# Nanobody variants against a Sutterella HigA antidote protein

The target is the HigA family addiction module antidote protein from Sutterella.

Target sequence: MAQQNKGKGRSRRSGSGSTKGQNTLQHPGAVLAQILEDTPTALAAKWFSLSEAELLAVLEGRAPMTAAMAQQAGAVFGTGSAPWLEMQSAWDAAHAETNAPQH

Starting nanobody, numbered sequentially rather than by an antibody scheme: EVQLVESGGGLVQPGGSLTLSCAASGSIVSFYEMAWYRQAPGKKRELVAGIARGGLRYYMDSVKGRFTISRDNAKNSVYLQMNSLRAEDTAVYYCTAKRVDARTLATSHYWGQGTLVTVSS

A model of the two together, with the target as the first chain:
């Protein structure tokens, strides 16, 4: 007696072939970590009014870069806060389906 | 694209003072995070002090209260006032300019040739 061979699994091969820049998306903490490579974490944490553990969570992408952090990063590195906020927003949008507990 | 030339280094007694200067050309210092690094013989290069847009300044603990960084946009220059110098401040001091492009993650980090500070007891 045959079984049911039903159900349509999601293929992993769809969506390829685009020049979409999915590989360029980074958590703003990853960019901050690159910039802070030569800066002791304890010093950088003071810039953001964070503990070292809180700063490390952002650098490792485990916590969001807040608006206050974006303001400080913008001031310290001369970028303004907008690019940092935009990266965090793009990160959140790209991960809403995987990380969103909403609903 | 920015070029940086340090000056003002020299021989000084412990407890003395020096002002280091960093003249920038090819670009405007206010477009960059400006900093001073130093390297003593046989040691790793280390951050000393930095300044960002709007005058936000930061210092390593070992120099806090003794060193002051400043920026003069009209002269396109950055300065490090060093007071109460100690033997451990002996090093080659480098001016740096760093710019981050948040869209591309490209980090540009430019260095001067350095100026030697010797604190001789």
């Amino acid at each position: 007696m045959a079984q049911q061979n039903k159900g349509k699994g999601r293929s992993r091969r769809s969506g390829s072939g685009s020049t979409k820049g999915q590989n360029t998306l980074q958590h703003p903490g990853a960019v901050l970590a690159q910039i802070l490579e030569d800066t002791p974490t304890a010093l950088a944490a003071k810039w953001f009014s964070l503990s070292e553990a809180e700063l490390l969570a952002v650098l490792e992408g485990r916590a969001p870069m807040t608006a206050a952090m974006a303001q400080q990063a913008g001031a310290v590195f001369g970028t303004g806060s907008a690019p940092w906020l935009e990266m965090q927003s793009a990160w959140d949008a790209a991960h809403a389906e995987t990380n969103a507990p909403q609903h | 694209e920015v070029q940086l030339v340090e000056s003002g280094g020299g021989l000084v007694q412990p407890g003395g003072s020096l002002t280091l200067s960093c003249a920038a050309s090819g670009s405007i210092v206010s477009f960059y995070e400006m900093a001073w690094y130093r390297q003593a013989p046989g040691k790793k290069r280390e951050l000393v002090a930095g300044i960002a847009r709007g005058g936000l300044r930061y210092y390593m603990d070992s120099v806090k209260g003794r060193f002051t960084i400043s920026r003069d946009n009209a002269k396109n220059s950055v300065y490090l006032q060093m007071n109460s110098l100690r033997a451990e401040d002996t090093a080659v001091y480098y001016c740096t300019a760093k710019r981050v492009d948040a869209r591309t993650l490209a980090t540009s980090h430019y260095w001067g040739q350095g100026t030697l500070v010797t604190v001789s007891s």

All structures and changes in binding described here are predictions, not measurements.

## Trial 1

Binder Tyr58 to Phe is paired with Leu105 to Tyr. Tyr58, in CDR2, rests against target Leu43 and Trp47, while Leu105, in CDR3, meets target Val31 and Met87. The model says the pair greatly weakens the interface. The variant cannot be placed reliably on the target, so contacts cannot show which edit is responsible. The starting design remains the current lead.

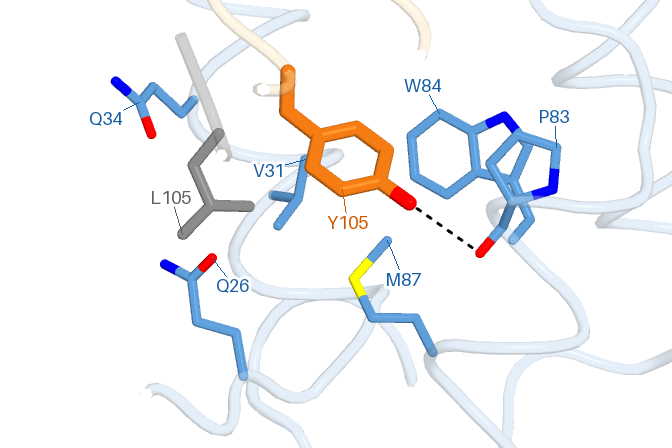
Leu105 to Tyr near target Val31, Trp84 and Met87, with the old side chain gray, the new one orange and target residues blue. In every panel, a dashed line is a polar contact in that particular model; the discussion ignores those that don't recur across predictions.

## Trial 2

Tyr58 to Lys comes with Val100 to Arg in CDR3. The tyrosine contacts target Leu43 and Trp47, and the valine target Ile35 and Thr79. With both applied, binding is predicted to be sharply reduced. No dependable binding geometry emerges, though positive charges plausibly suit these largely nonpolar patches poorly.

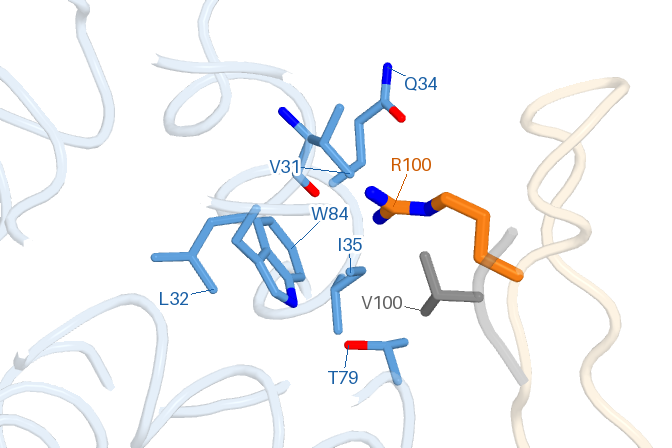
Val100 to Arg, overlaid on the earlier design's pose, near target Ile35, Thr79 and Trp84.

## Trial 3

Leu105 to Val shortens the side chain that reaches target Val31 and Met87. Our calculations indicate that this disfavors complex formation. The variant's placement is uncertain, so it is only an inference that valine is too short to fill the site.

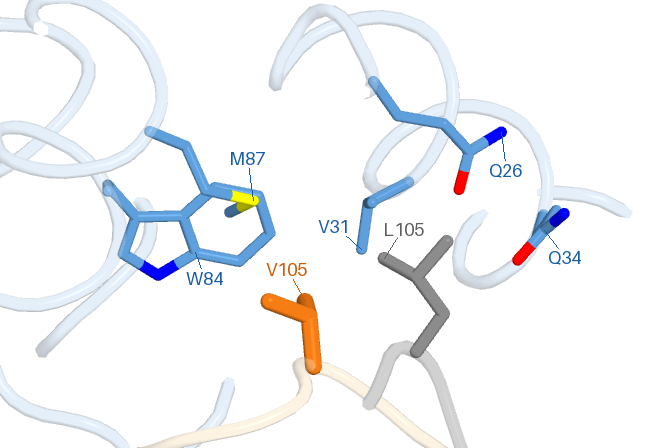
Leu105 to Val, overlaid on the earlier design's pose, near target Val31, Trp84 and Met87.

## Trial 4

His109 to Arg changes a CDR3 residue that has no consistent contact with the target. Under this edit, predicted affinity moves strongly upward, and the variant becomes the current lead.

Arg109 forms salt bridges with Glu37 and Asp38 in a target loop, and the binder's framework Tyr37 gains a hydrogen bond to that same Asp38. Arginine is longer than histidine and reliably positive, which likely lets it engage the acidic pair.

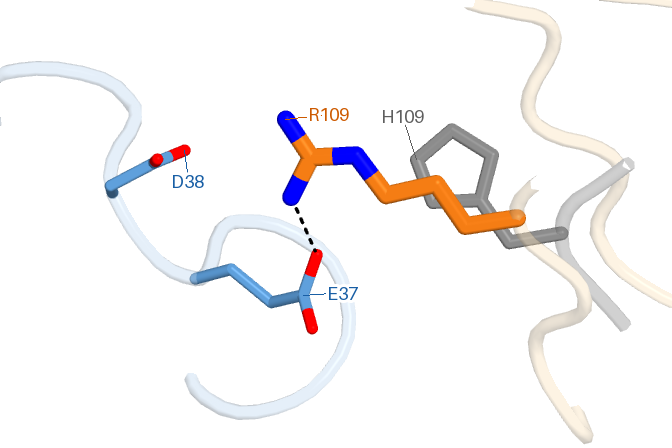
His109 to Arg beside target Glu37 and Asp38.

## Trial 5

Arg53 to Tyr and Gly54 to Asn alter neighbors in CDR2. Arg53 shares a backbone hydrogen bond with target Val76 and lies against Phe77 and Gly78, while Gly54 only grazes target Ala75 and Val76. Were the binder to take on both, the expected result would be a large improvement in binding. Both join Arg109 in the current lead.

Tyr53 keeps the arginine's contacts, and Asn54 settles against target Ala75. Elsewhere, binder Thr107 meets target Ile35, and binder Asp61 regains its starting salt bridge to target Lys46. A closer fit around target Ala75 may help, but the two edits cannot be credited separately.

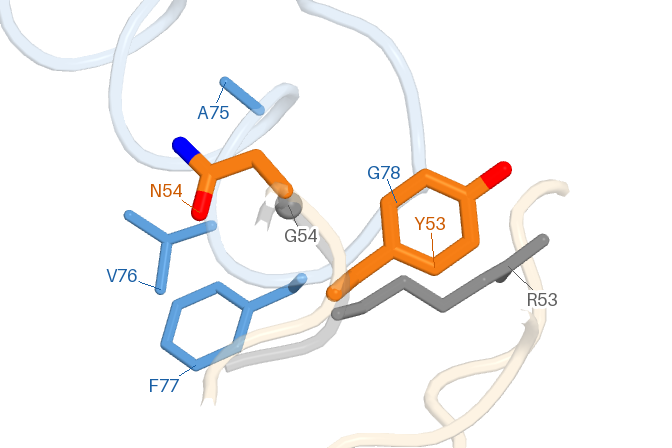
Arg53 to Tyr and Gly54 to Asn along target Ala75, Val76, Phe77 and Gly78.

## Trial 6

The edit is Leu105 to Glu. In the current lead, the leucine nestles among target Val31, Thr79, Pro83, Trp84 and Met87. The model says the edit weakens the interface, and it is not kept.

Glu105 only brushes target Val31, and binder Thr107 leaves target Ile35. A carboxylate is costly to remove from water, and this mostly hydrophobic pocket probably offers little in return.

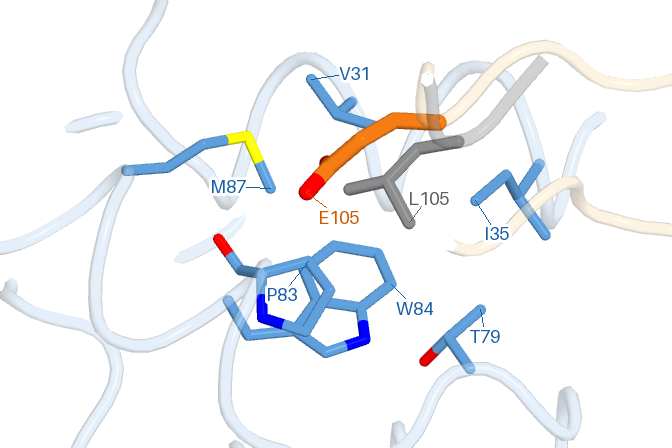
Leu105 to Glu near target Val31, Pro83, Trp84 and Met87.

## Trial 7

Leu105 to Gly is combined with Arg109 to Gly. The leucine occupies the pocket around target Trp84, and the arginine pairs with target Glu37 and Asp38. With both applied, computed binding is greatly reduced, so the current lead stands.

Gly105 skims target Val31 and Gln34, and Gly109 has no lasting partner. The binder shifts: its Tyr32 reaches target Ile35 and Phe77 and its Lys98 pairs with target Asp38, but its Tyr37 and Met60 lose target Asp38 and Pro40. Removing a hydrophobic and a charged anchor together likely explains the movement.

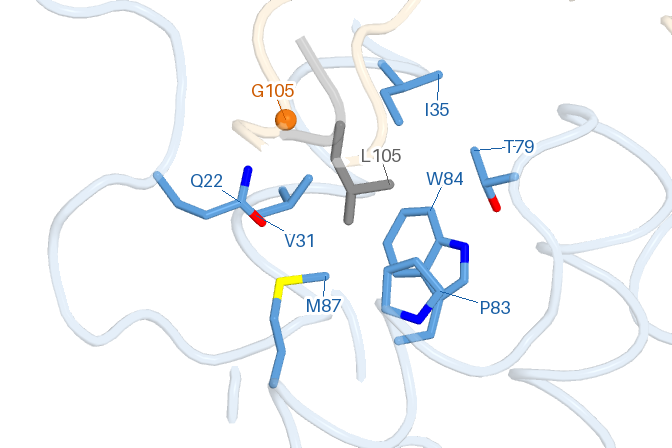
Leu105 to Gly near target Val31, Ile35, Trp84 and Met87.

## Trial 8

Asn54 to Thr and Tyr58 to Leu replace the residues lying against target Ala75 and against target Leu43 and Trp47, respectively. Our calculations indicate that the pair strongly disfavors complex formation, and neither is kept.

Thr54 makes no stable contact, and Leu58 reaches only target Leu43. Binder Tyr53 also loses target Phe77, and binder Met60 loses target Pro40. Packing appears to loosen across CDR2, and either edit could contribute.

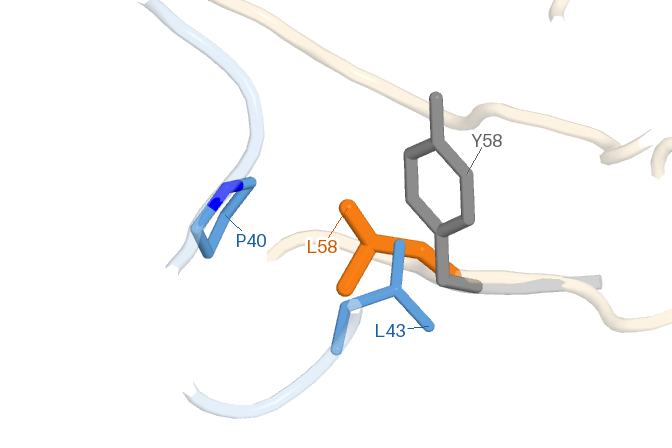
Tyr58 to Leu near target Pro40 and Leu43, with the old binder overlaid on the new pose.

## Trial 9

Tyr53 to Leu accompanies Tyr58 to Arg. Tyr53 bonds to the backbone of target Val76 and covers Phe77 and Gly78, while Tyr58 meets target Leu43 and Trp47. Under these edits, predicted affinity moves steeply downward, leaving the current lead in place.

Leu53 keeps all but target Gly78. Arg58 retains the tyrosine's partners, but binder Met60 parts from target Pro40. These modest changes hardly explain so large a drop, though the flat rings may fit more closely than their replacements.

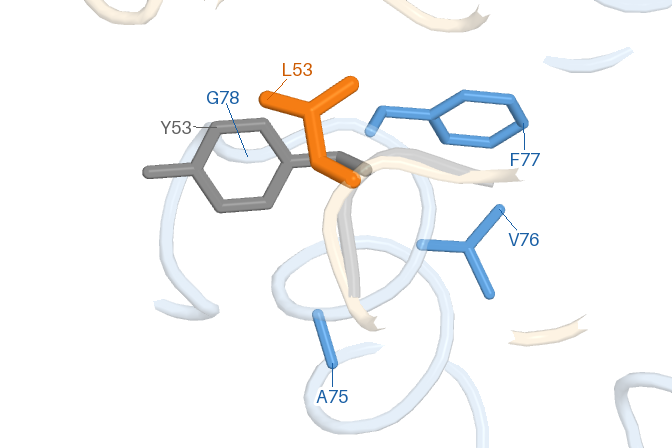
Tyr53 to Leu beside target Val76, Phe77 and Gly78.

## Trial 10

Ile28 to Thr and Glu33 to Met both fall in CDR1. Ile28 has no regular target partner, and Glu33 lightly touches target Trp47 and Phe77. Were the binder to adopt both, the predicted result would be improved binding. Both enter the current lead.

Met33 fits against both aromatic residues, while Thr28 stays out of the interface. Binder Asn54 gains a backbone hydrogen bond with target Ala75 and binder Lys98 a salt bridge with target Glu37, although binder Thr107 loses target Ile35. Replacing a charge with a flexible nonpolar chain beside the rings is the likelier cause, but no variant isolates it.

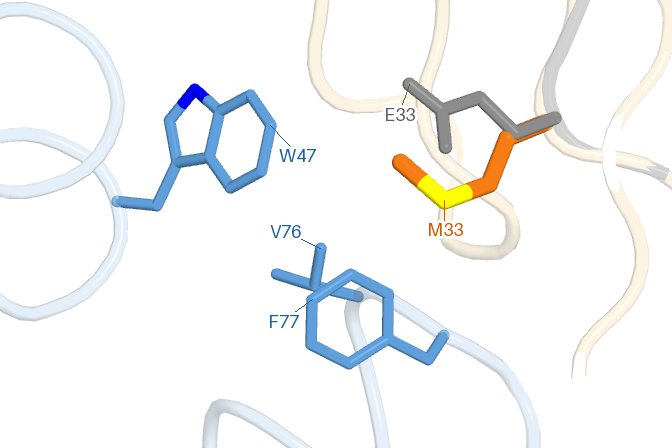
Glu33 to Met beside target Trp47, Val76 and Phe77.

## Trial 11

Lys98 to Val is paired with Arg109 to His in CDR3. Lys98 hydrogen-bonds to the backbone of target Ile35 and pairs with Glu37, while Arg109 engages target Glu37 and Asp38. The model says these edits weaken the interface, so neither carries forward.

Val98 scarcely reaches target Ile35. His109 leans on that residue and bonds to the backbone of target Gln34. Binder Leu47 and Thr107 pick up target Pro40 and Ile35, respectively, but binder Tyr37 loses its hydrogen bond to target Asp38. The added contacts apparently cannot replace the salt bridges.

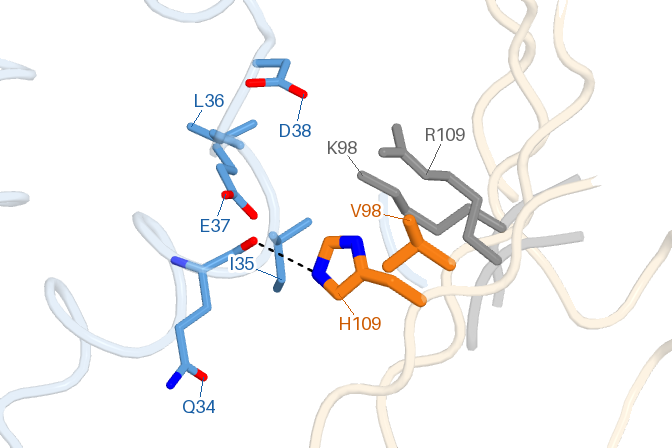
Arg109 to His and Lys98 to Val near target Gln34, Ile35, Glu37 and Asp38.

## Trial 12

Tyr58 to Met comes with Leu105 to Val. The tyrosine sits against target Leu43 and Trp47, and the leucine in the pocket around target Trp84. With both applied, binding is expected to be reduced, and the current lead is unchanged.

Met58 keeps the tyrosine's partners. Val105 holds target Val31, Pro83 and Met87 but misses Thr79 and Trp84. Binder Asn54 loses its backbone bond, while binder Thr107 regains target Ile35. An underfilled pocket would agree with trial 3, though Met58 may contribute too.

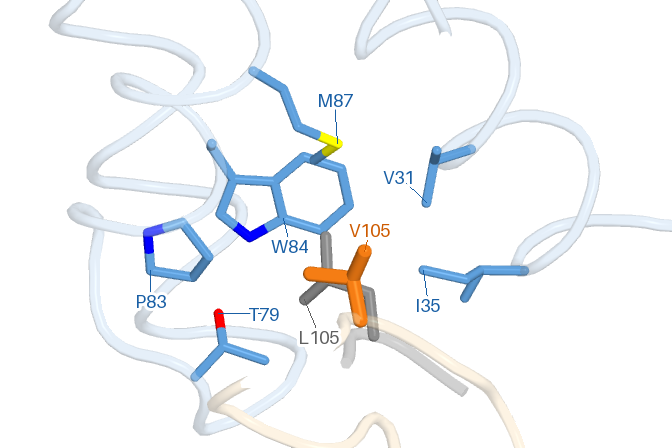
Leu105 to Val near target Val31, Thr79, Pro83, Trp84 and Met87.

## Trial 13

The edits are Lys98 to Asn and Val100 to Tyr. Lys98 engages target Ile35 and Glu37, and Val100 now sits among target Ile35, Phe77 and Thr79. Our calculations indicate that the pair heavily disfavors complex formation, and it is dropped.

Asn98 finds no steady partner, and Tyr100 meets target Val31 as the binder shifts. Binder Tyr32 moves onto target Ile35 and Phe77, binder Met33 and Ala52 lose target Phe77 and Val76, and the backbone bond of Asn54 switches from target Ala75 to Val76. Tyrosine may be too bulky here, but the lysine's loss could matter as well.

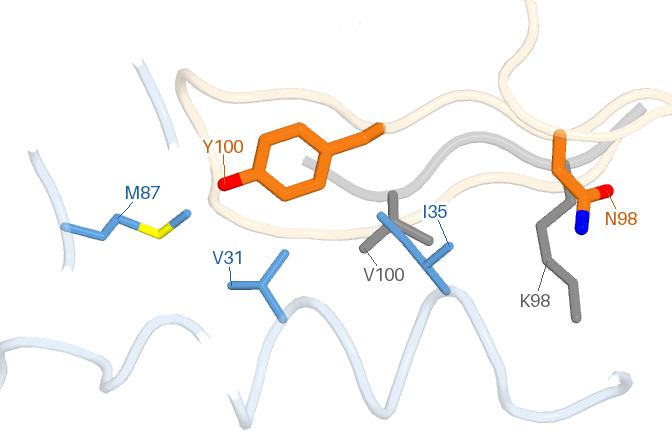
Val100 to Tyr and Lys98 to Asn near target Val31, Ile35 and Met87, with the old binder overlaid on the new pose.

## Trial 14

Asn54 to Trp is combined with Tyr58 to Ile. Asn54 touches target Ala75 and shares a backbone hydrogen bond with it, while Tyr58 spans target Leu43 and Trp47. Under these edits, modelled affinity moves far downward, and the current lead stays.

Trp54 still touches target Ala75, without the bond, and Ile58 reaches only target Trp47. Binder Ala52 gains that tryptophan, but binder Met60 loses target Pro40. Both replacements may fit their sites poorly.

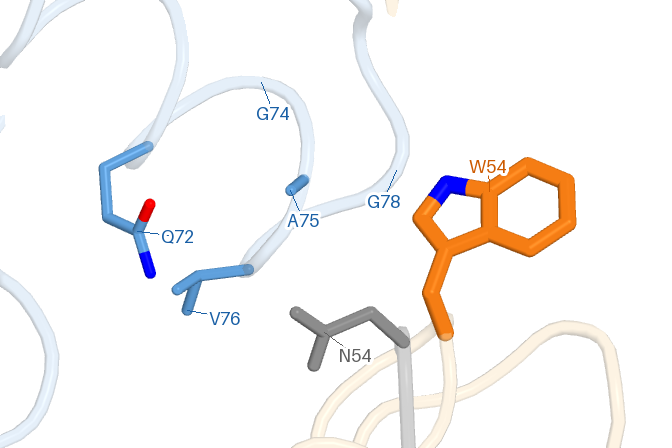
Asn54 to Trp near target Gln72, Ala75 and Val76.

## Trial 15

Tyr58 to Asp alone replaces the ring lying against target Leu43 and Trp47. Were the binder to take it on, the computed result would be weaker binding, so Tyr58 stays.

Asp58 touches target Leu43 and hydrogen-bonds to Trp47, while binder Met60 loses target Pro40. The new bond probably cannot make up for the ring's broad nonpolar surface.

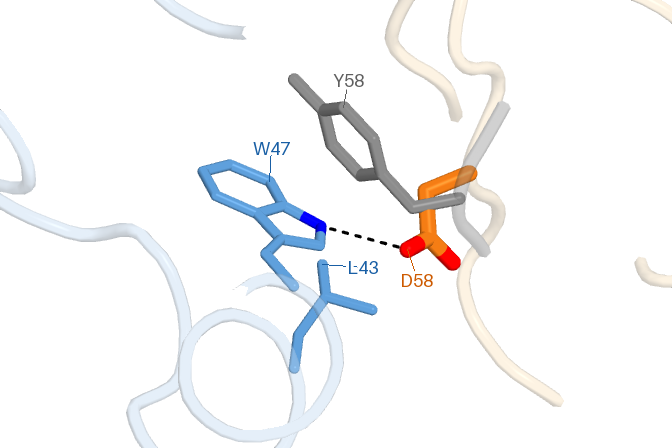
Tyr58 to Asp beside target Leu43 and Trp47.

## Trial 16

Tyr58 to Phe accompanies Tyr59 to Arg in CDR2. Tyr58 contacts target Leu43 and Trp47, whereas Tyr59 only skirts that leucine. The model says the pair leaves the interface about as strong as before, and the current lead is retained.

Both new residues reproduce the old contacts. This suggests that the ring at position 58 matters more than its hydroxyl, and hints that Leu105 to Tyr drives the loss in trial 1, although the backgrounds differ.

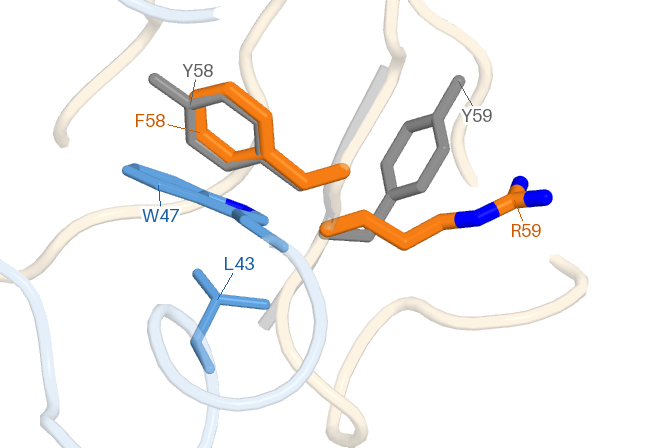
Tyr58 to Phe and Tyr59 to Arg near target Leu43 and Trp47.

## Trial 17

Val100 to Ile slightly enlarges the side chain among target Ile35, Phe77 and Thr79. With it applied, predicted binding is roughly maintained, and the current lead keeps valine. Ile100 meets the same residues, so the site seems to accept an extra carbon without rewarding it.

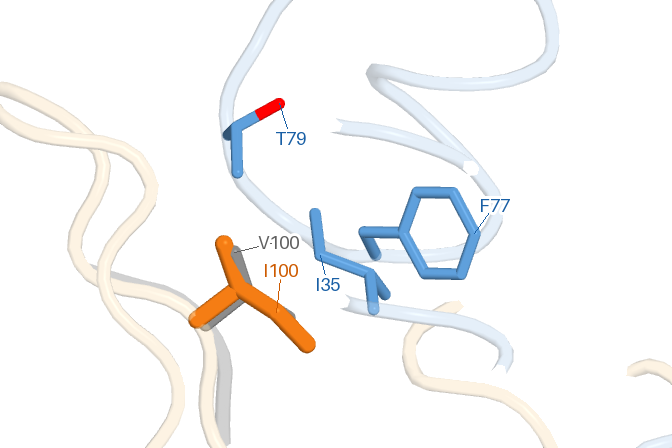
Val100 to Ile among target Ile35, Phe77 and Thr79.

## Trial 18

Tyr58 to Leu, now on its own, changes the residue facing target Leu43 and Trp47. Our calculations indicate that it disfavors complex formation, and it is not kept.

Leu58 touches both residues and binder Ala52 gains target Trp47, but binder Met60 again loses target Pro40. Hydrophobicity alone seems insufficient, and the ring's shape may help seat the neighboring framework.

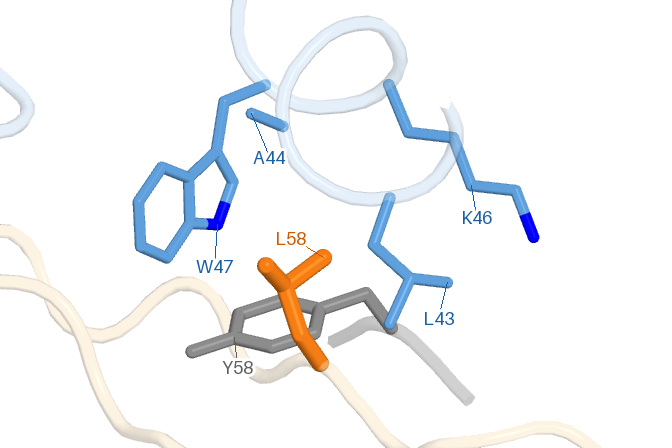
Tyr58 to Leu near target Leu43, Lys46 and Trp47.

## The best design and what the target wants

The best design is the current lead from trial 10, predicted to bind far better than the start. It carries Ile28 to Thr, Glu33 to Met, Arg53 to Tyr, Gly54 to Asn and His109 to Arg.

Final sequence: EVQLVESGGGLVQPGGSLTLSCAASGSTVSFYMMAWYRQAPGKKRELVAGIAYNGLRYYMDSVKGRFTISRDNAKNSVYLQMNSLRAEDTAVYYCTAKRVDARTLATSRYWGQGTLVTVSS

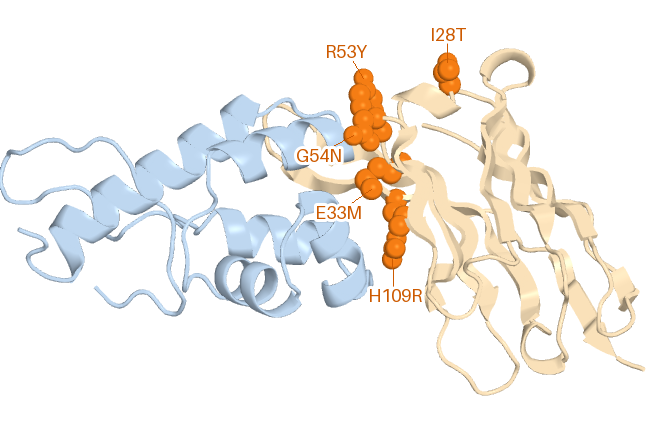
The whole final complex, with the target pale blue, the binder pale orange and side chains that differ from the start as orange spheres.

The predictions favor positive charge facing target Glu37 and Asp38. Binder Arg109 is the only improvement traced to a single edit, and the binder's Lys98 and Tyr37 engage the same loop.

Elsewhere they favor nonpolar side chains of a particular shape. Leucine at binder position 105 suits the pocket around target Val31, Trp84 and Met87. Valine or isoleucine at 100 fits among target Ile35, Phe77 and Thr79. Tyrosine or phenylalanine at 58 covers target Leu43 and Trp47 while leaving binder Met60 against target Pro40. With support only from paired edits, they also favor binder Met33 beside target Trp47 and Phe77, and binder Tyr53 and Asn54 along target Ala75 to Gly78, where the backbones hydrogen-bond.

The predictions argue against shortening Leu105 or making it acidic, and against giving up the ring at 58. Paired edits further caution against tyrosine at 105, large residues at 100, and removing the positive charges that face the target's acidic loop.